Substitutions in a nanobody against Arabidopsis glycosyltransferase family protein 64 C3

The nanobody covers a surface of helices and loops on glycosyltransferase family protein 64 C3 from Arabidopsis thaliana. This surface is rich in arginine, with acidic and nonpolar side chains among the basic ones. All structures and effects on binding described here are computed, and none has been measured in an experiment.

Target sequence: DPDPCDATNQREFQKLRSDQITVLINGYSEYRIPLLQTIVASYSSSSIVSSILVLWGNPSTPDQLLDQLYQNLTQYSPGSASISLIQQSSSSLNARFLPRSSVDTRAVLICDDDVEIDQRSLEFAFSVWKSNPDRLVGTFVRSHGFDLQGKEWIYTVHPDKYSIVLTKFMMMKQDYLFEYSCKGGVEMEEMRMIVDQMRNCEDILMNFVAADRLRAGPIMVGAERVRDWGDARNEEVEERVRDVGLSSRRVEHRKRRGNCIREFHRVMGKMPLMYSYGKVVNSVGEQGLCRKAGKLVFCDRD

Starting nanobody: QVQLQESGGGLVQPGGSLRLSCAASGFTFSDYWMSWVRQAPGEGREWVSDISWSGGYTYYADSVKGRFTIARDNVKNTLYLLMDSLKSDDTAVYYCARELYYDSSGEGYFDYWGQGTQVTVSS

Predicted complex (target, then binder):
């Protein structure tokens, strides 16, 4: 791949496709490959998905396994979306945000290999993004906060506001790839190094980038069906994936992500994250409307 | 090839102390967070403690907080767990693990594990 930060390779936004998205999905673990294959197959069947780039972050994976993975991805994905498997040269989490010349859509979807949402919810998210193309749009949100007693920034969940979209499902303008990876000088270089050292928090840093540029918070969208095998509260997923007792680390995880927020604040000298309020939902089936025989009717009606 | 070798386990009376060591080789030790994870007989694995690449951040499970200290020596490529005020509940095989990263849900990836060292706390 040529220099991803060569600005001459950036396409004008107006020349990029507006009717479709490119999906960028990370993979690392061999035992998550069945989930990854399922998610790729699901998203590839949507008419709004132009291409899916599977970003394989484990540089030690044998070529034979990668060849088998690619064959399975293309064989078991019945849609018209093109599917690529890209072996990354390192396990750096920052690499998921590298600009890529193959991205020819205005929007990209950043997602993990352990979350699946249904096709209608994917299409709804895209509709919301098209109305708000400079905003980060996603289904999973968290908040920053300031702990007055400890006098420090923290990573938390508030019941009524949010400021951070997670890479479990993050739709954004493809320009943010260049902003994250290629701009911001020594400050961004240091913050990307913090992500590498923490081996965490690339999603939080992308939220910092977007919030700082736009001076606005992200947008949460609802989903009709979500399967999230990465959530420790789902005991079925933990039994199938790995029995290491990592669910007890939830509090520790939040503290580590709080450390990232504090480090990013220190480097930038300001807190660009902004709160958003409310959730955009698809009203079909959620506000008393049901789809019966292809028509929208009130759910309490025969 | 990545190798992690634990040592320092043994039999100790309640209230006693032990120091576990984990010798690391085959990778740049100072680039990685390291963890101790333990497994009691018939139980699932339980995370005990994490330490950052430089040693600047340490985290402990509530069950060991105040009694255990994690440390590392990046010159000797060795991870340590100092265990004080040991209780019978601390009886387990203790594993040294290399942390790759955590996903956004808090599910961690440990890509290499040691063979484990047995700690037995009994009178």
């Amino acid at each position: 791949d040529p220099d991803p930060c060569d600005a001459t390779n950036q396409r004008e936004f107006q020349k990029l496709r507006s009717d479709q998205i490119t999906v960028l999905i990370n993979g690392y673990s061999e035992y998550r490959i069945p989930l990854l294959q399922t998610i790729v197959a699901s998203y590839s069947s949507s008419s709004i998905v132009s291409s899916i780039l599977v970003l394989w972050g484990n540089p030690s994976t044998p070529d034979q396994l990668l060849d088998q993975l690619y064959q399975n991805l293309t064989q078991y994905s019945p849609g018209s979306a093109s599917i690529s498997l890209i072996q990354q040269s390192s396990s750096s989490l920052n690499a998921r945000f590298l600009p890529r010349s193959s991205v020819d859509t205005r929007a990209v979807l950043i997602c993990d290999d352990d979350v699946e949402i249904d096709q209608r919810s994917l299409e709804f998210a895209f509709s919301v993004w098209k109305s708000n193309p400079d905003r980060l749009v996603g289904t999973f949100v968290r908040s920053h906060g300031f702990d007055l007693q400890g006098k420090e920034w923290i990573y938390t969940v508030h019941p009524d506001k949010y400021s951070i979209v997670l890479t479990k499902f993050m739709m954004m303008k493809q320009d943010y790839l260049f902003e994250y990876s290629c701009k911001g000088g020594v400050e961004m270089e240091e913050m990307r190094m913090i992500v590498d050292q923490m081996r965490n928090c690339e999603d939080i840093l992308m939220n910092f980038v977007a919030a700082d540029r736009l001076r606005a918070g992200p947008i949460m969208v609802g989903a009709e069906r979500v399967r999230d095998w990465g959530d420790a509260r789902n005991e079925e997923v933990e039994e199938r994936v790995r029995d290491v007792g990592l669910s007890s680390r939830r509090v520790e995880h939040r503290k580590r992500r709080g450390n990232c927020i504090r480090e990013f604040h220190r480097v930038m000298g300001k807190m660009p994250l902004m709160y958003s309020y409310g959730k955009v939902v698809n009203s079909v089936g959620e506000q008393g409307l049901c789809r019966k025989a292809g028509k929208l009717v009130f759910c309490d009606r025969d | 090839q990545v190798q992690l070798q634990e040592s320092g386990g043994g039999l100790v009376q309640p209230g006693g102390s032990l120091r576990l060591s984990c010798a690391a080789s085959g990778f740049t030790f100072s680039d990685y967070w390291m963890s101790w994870v333990r497994q009691a007989p018939g139980e699932g694995r339980e995370w005990v403690s994490d330490i950052s690449w430089s040693g600047g951040y340490t985290y402990y499970a509530d069950s060991v907080k105040g009694r255990f200290t994690i440390a590392r020596d990046n010159v000797k490529n060795t991870l340590y767990l100092l265990m004080d005020s040991l209780k019978s509940d601390d009886t387990a095989v203790y594993y040294c693990a290399r942390e790759l990263y955590y996903d956004s849900s808090g599910e961690g990836y440990f890509d290499y594990w040691g063979q484990g060292t047995q700690v037995t706390v009994s009178s």

Residues are numbered sequentially along each chain, not by an antibody scheme. At the start, binder D50 and E99 form salt bridges with target R249 and R256, binder W33 rests against target M198 and R256, and the third binding loop, CDR3, supplies much of the remaining interface. Each variant is made from and compared with the baseline, the best design so far.

(1) Y32H, W53G, S105D and G106S together are predicted to improve binding. In CDR3, S105 hydrogen-bonds to target K168, whereas D105 forms salt bridges with target R142 and R257 and a hydrogen bond to Y155. Binder S106 adds a hydrogen bond to the backbone of target G230. In the other loops, H32 only grazes target R199, and G53 gives up the tryptophan's packing against target Q197 and M198. The new charge pairing may outweigh these losses, although the pose shifts and no substitution is isolated. All four are carried forward.

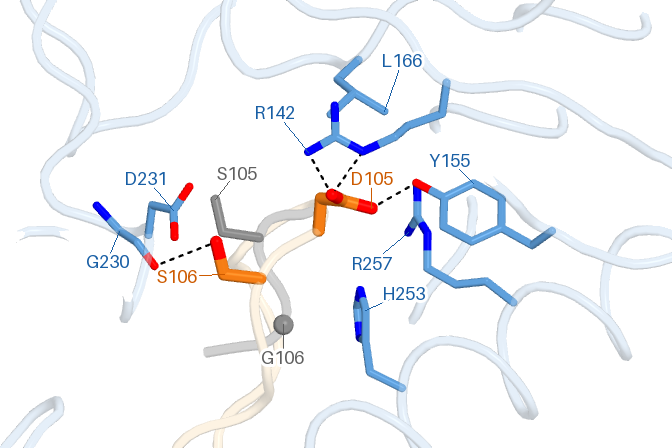
S105D and G106S near target R142, Y155, G230 and R257, with old side chains in gray, new ones in orange and target residues in blue. Here and below, any dashes link polar atoms that lie close in one sampled model; the discussion ignores those that don't recur across predictions.

(2) D31E, in CDR1, is predicted to be neutral. Although the pose shifts, either residue hydrogen-bonds to target R199 through its own backbone, which may be why a longer side chain adds nothing. The baseline keeps D31.

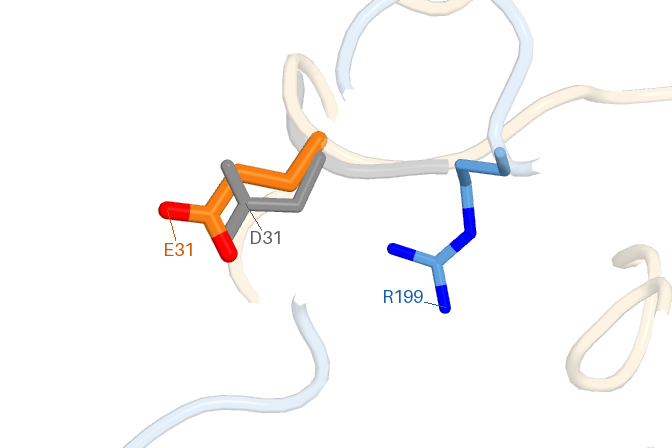
D31E beside target R199.

(3) Combining H32Y, D105R and S106G leaves predicted binding about the same. Binder R105 trades the aspartate's salt bridges for new ones with target D113 and D114, while approaching the like charge of target R32. The restored Y32 hydrogen-bonds to target Y28, and G106 loses the bond to target G230. In a shifted pose, this mixed-charge region evidently offers partners to a basic residue too. The baseline is unchanged.

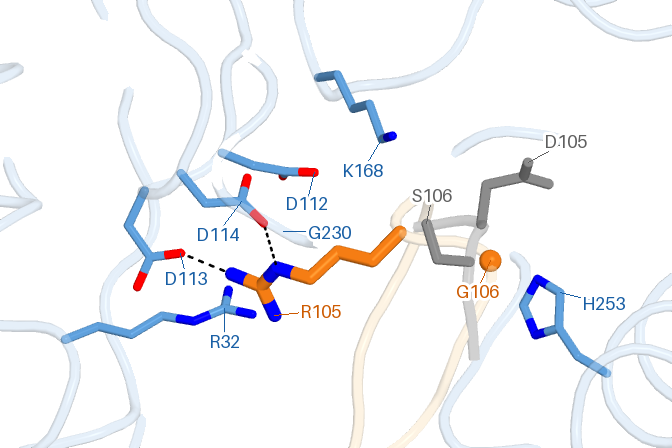
D105R and S106G with target R32, D113, D114 and H253.

(4) On its own, D103G is predicted to be beneficial. The CDR3 aspartate lies close to target D114, another negative charge, whereas glycine only brushes target D112 and E202. Nearby, the backbone of binder S104 gains a hydrogen bond to target D112, and binder E107 a salt bridge with target R250. Relief of repulsion is a likely explanation, perhaps helped by a more flexible loop. G103 enters the baseline.

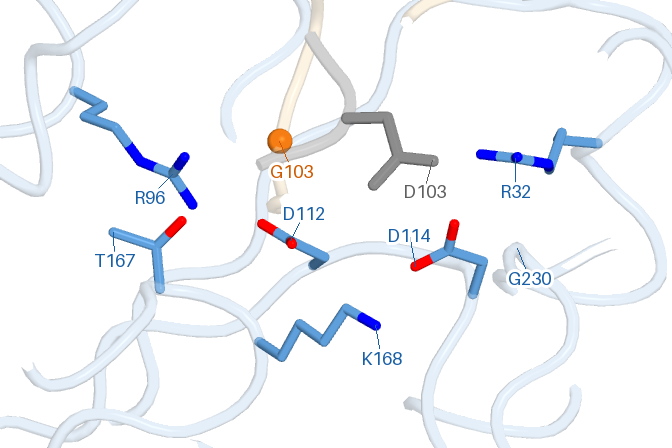
D103G with target R32, D112 and D114.

(5) D50H, D105I, E107Q and Y109R are predicted to impair binding severely. The binder loses salt bridges from D50 to target R249 and R256, from D105 to target R142 and R257, and from E107 to target R250; hydrogen bonds and packing take their place. Binder R109 pairs with target E235 but sits near target R32, and the pose shifts. Removing so much negative charge opposite arginines probably explains the decline, though each substitution's share is unknown. None is retained.

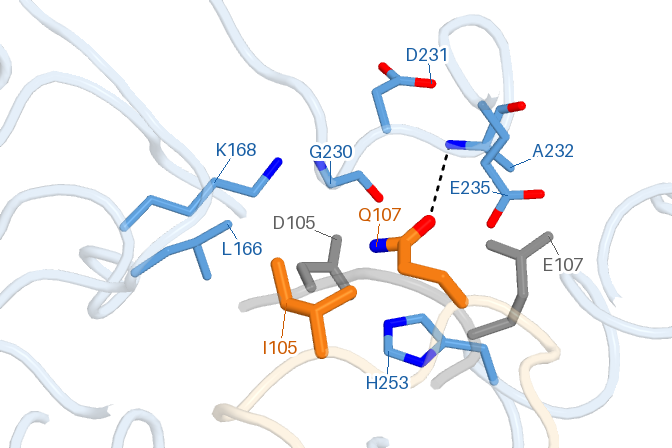
D105I and E107Q with target L166, K168, G230 and A232.

(6) A slight improvement in binding is predicted for H32Y, Y101W, S104G, S106K and Y112H. Backbone hydrogen bonding at binder position 104 moves from target D112 to N200, E202 and R257, possibly because glycine lets the loop bend more freely. Binder K106 forms salt bridges with target D112 and D114, despite the nearby target R32. W101 lies against target L93 and R199 but lacks the tyrosine's hydrogen bond to R257. Binder Y32 and H112 make no persistent contact. All five substitutions are adopted.

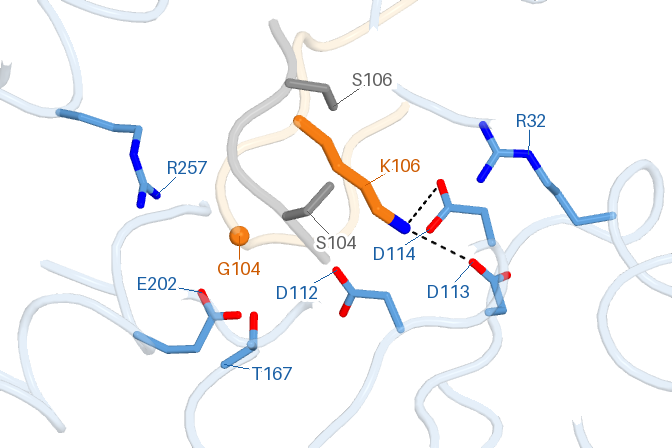
S104G and S106K with target D112, D114, E202 and R257.

(7) Y59F with W101L is predicted to be slightly beneficial. In CDR2, F59 loses the hydrogen bond to target N259 but packs against M198, K255, R256 and N259, suggesting that a ring suffices there. Binder L101 keeps contact with target R199 and exchanges L93 for R256. Elsewhere, binder Y57 gains a hydrogen bond to target E263, while binder D50 loses its salt bridge with target R249. Both substitutions join the baseline.

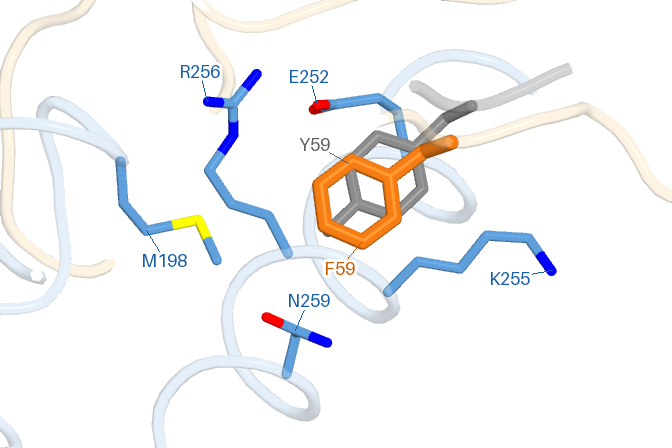
Y59F with target M198, K255, R256 and N259.

(8) L101F and G108S are predicted to make no appreciable difference. Binder F101 stays against target R199 and touches L93 instead of R256, and the S108 backbone hydrogen-bonds to target R249. Losses elsewhere, including the bond from binder W33 to the backbone of target M198, may offset this. Neither substitution is kept.

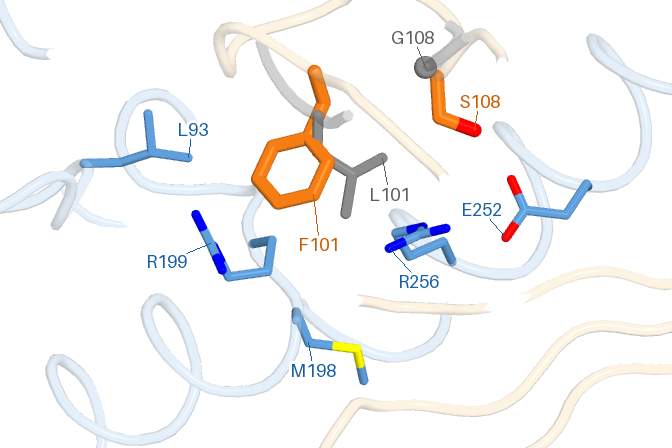
L101F and G108S with target L93, R199 and R256.

(9) G103Y, D105Y and F110T are predicted to be deleterious. In a shifted pose, binder Y103 packs against target Y28, S91 and L93, and T110 replaces nonpolar contact with target V244 by hydrogen bonds to R242 and R249. Binder Y105 hydrogen-bonds to target D112 but cannot form the salt bridges to R142 and R257. The added contacts seem not to repay the lost ones, and the baseline stands.

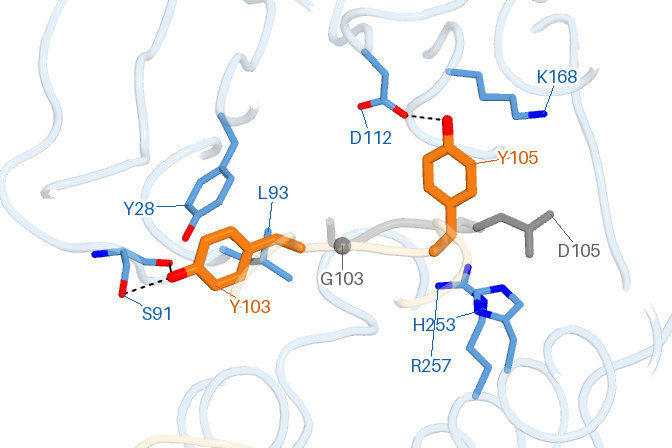
D105Y and G103Y with target Y28, S91, D112 and R257.

(10) Binding is predicted to be impaired by F59T, L101E and G104L. The small T59 loses most of the ring's packing. Binder L104 lies against target R32 and V241, without the glycine's backbone bonds to target N200, E202 and R257. Binder E101 gains a salt bridge with target R199, but the pose shifts and binder D105 loses its bridge to target R142. Either lost packing or a displaced loop could be responsible. The variant is set aside.

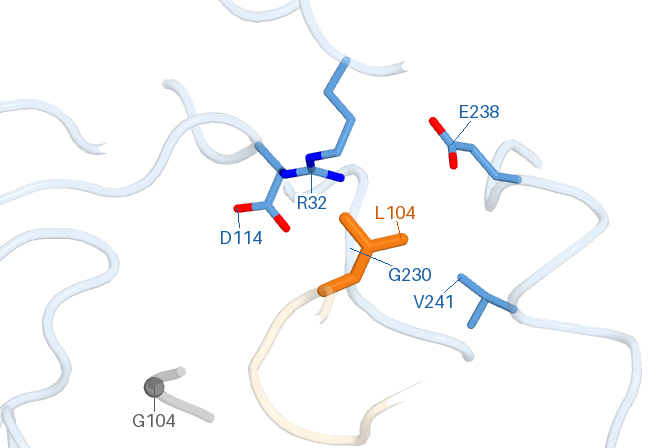
G104L near target R32 and V241, with the old binder laid onto the new pose.

(11) The combination of L100I, L101F and Y102H is predicted to be neutral. Contact with target Y28 passes from binder position 100 to H102, and F101 covers target R199 and R256 as leucine does. These CDR3 changes appear mainly to redistribute packing, and they are not carried forward.

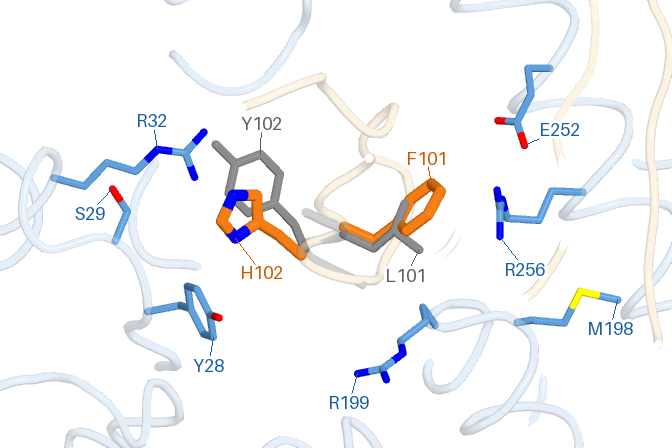
L101F and Y102H with target Y28, R199 and R256.

(12) L101F, Y102E and Y109W are predicted to improve binding. Where binder Y102 only skims the surface, E102 forms salt bridges with target R32 and R240, albeit near the like charge of target D113. Binder W109 packs against target R240, replacing a marginal contact with V241. F101 keeps the leucine's partners and also appears in neutral variants 8 and 11, so the gain more plausibly comes from E102, W109 or both. All three are retained.

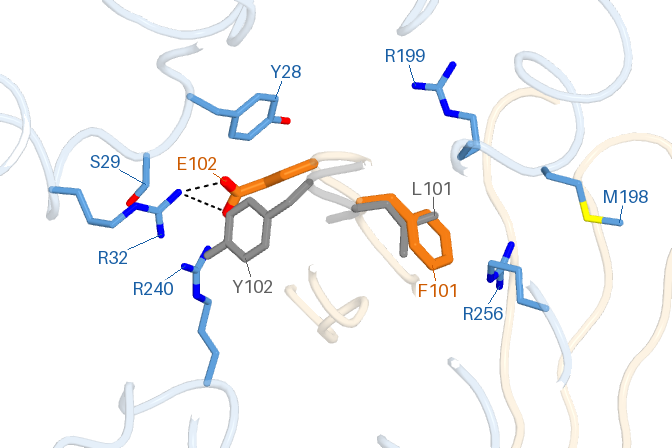
Y102E and L101F with target R32, R199, R240 and R256.

(13) A deleterious effect is predicted for G104Y, K106E and F110V. Binder Y104 hydrogen-bonds to target R32 but, like leucine before it, forfeits the glycine's backbone bonds. E106 pairs with target R142 and R233 instead of D114, and lies near the acidic target D231. V110 loses most of the phenylalanine's contact with target V244 and R249. The losses at binder positions 104 and 110 are plausible causes, but cannot be separated from the charge reversal. The baseline is kept.

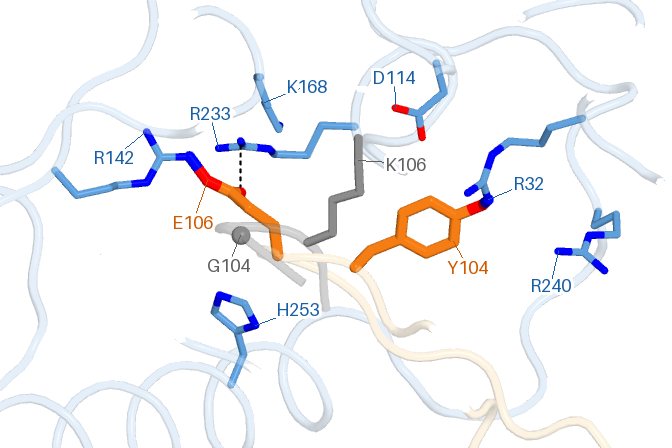
K106E and G104Y near target R32, D114, R142 and R233, with the old binder laid onto the new pose.

(14) W33F, in CDR1, is predicted to impair binding. Phenylalanine still touches target M198 and R199, but loses contact with R256 and the hydrogen bond to the Q197 backbone. This single substitution suggests that the site favors the indole's larger ring, its NH donor or both. Binder W33 stays.

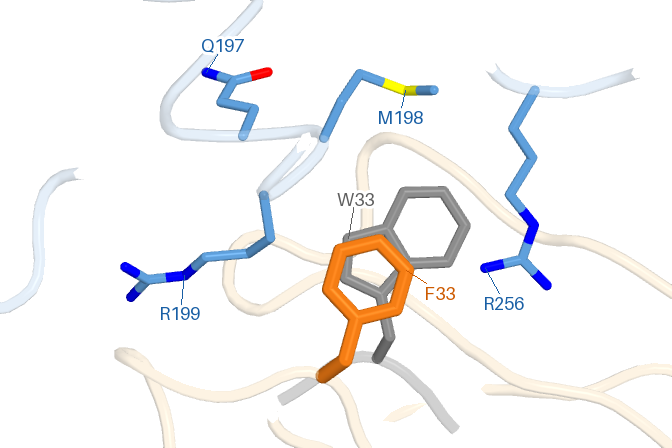
W33F with target Q197, M198, R199 and R256.

The best design is variant 12, which has a confidently modelled interface and is predicted to bind far better than the starting nanobody. It carries W53G, Y59F, Y101F, Y102E, D103G, S104G, S105D, G106K, Y109W and Y112H.

Final sequence: QVQLQESGGGLVQPGGSLRLSCAASGFTFSDYWMSWVRQAPGEGREWVSDISGSGGYTFYADSVKGRFTIARDNVKNTLYLLMDSLKSDDTAVYYCARELFEGGDKEGWFDHWGQGTQVTVSS

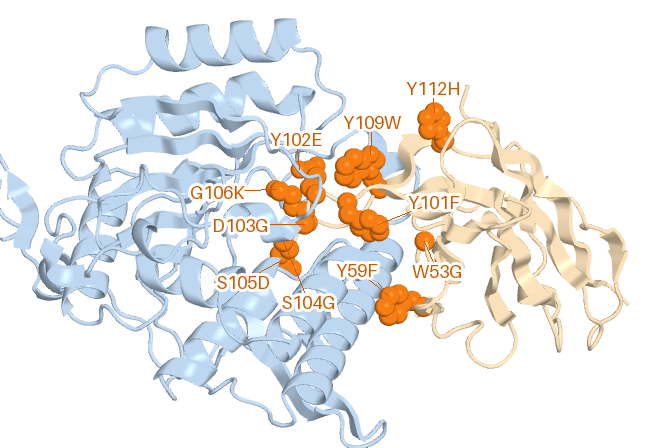
The final complex, with the target in pale blue, the binder in pale orange and side chains that differ from the start as orange spheres.

The predictions favor acidic binder residues opposite the target's arginines: D50 and E99 at R256, E99 also at R249, E102 at R32 and R240, and D105 at R142 and R257. Charge matching is local, however. Near target D114, glycine is preferred to aspartate at binder position 103, and binder K106 finds a salt bridge. Glycine is also favored at binder position 104, where the backbone makes the hydrogen bonds.

Aromatic binder residues provide much of the packing: W33 and F59 around target M198 and R256, W109 on target R240, and F110 on target V244 and R249. Binder position 101 accepts leucine or phenylalanine. The predictions disfavor removing several salt-bridging acids at once, bulky residues at binder position 104, large uncharged ones at 105, and smaller replacements for W33, F59 or F110. Of these preferences, only those at positions 33 and 103 rest on single substitutions; the others are inferred from combinations.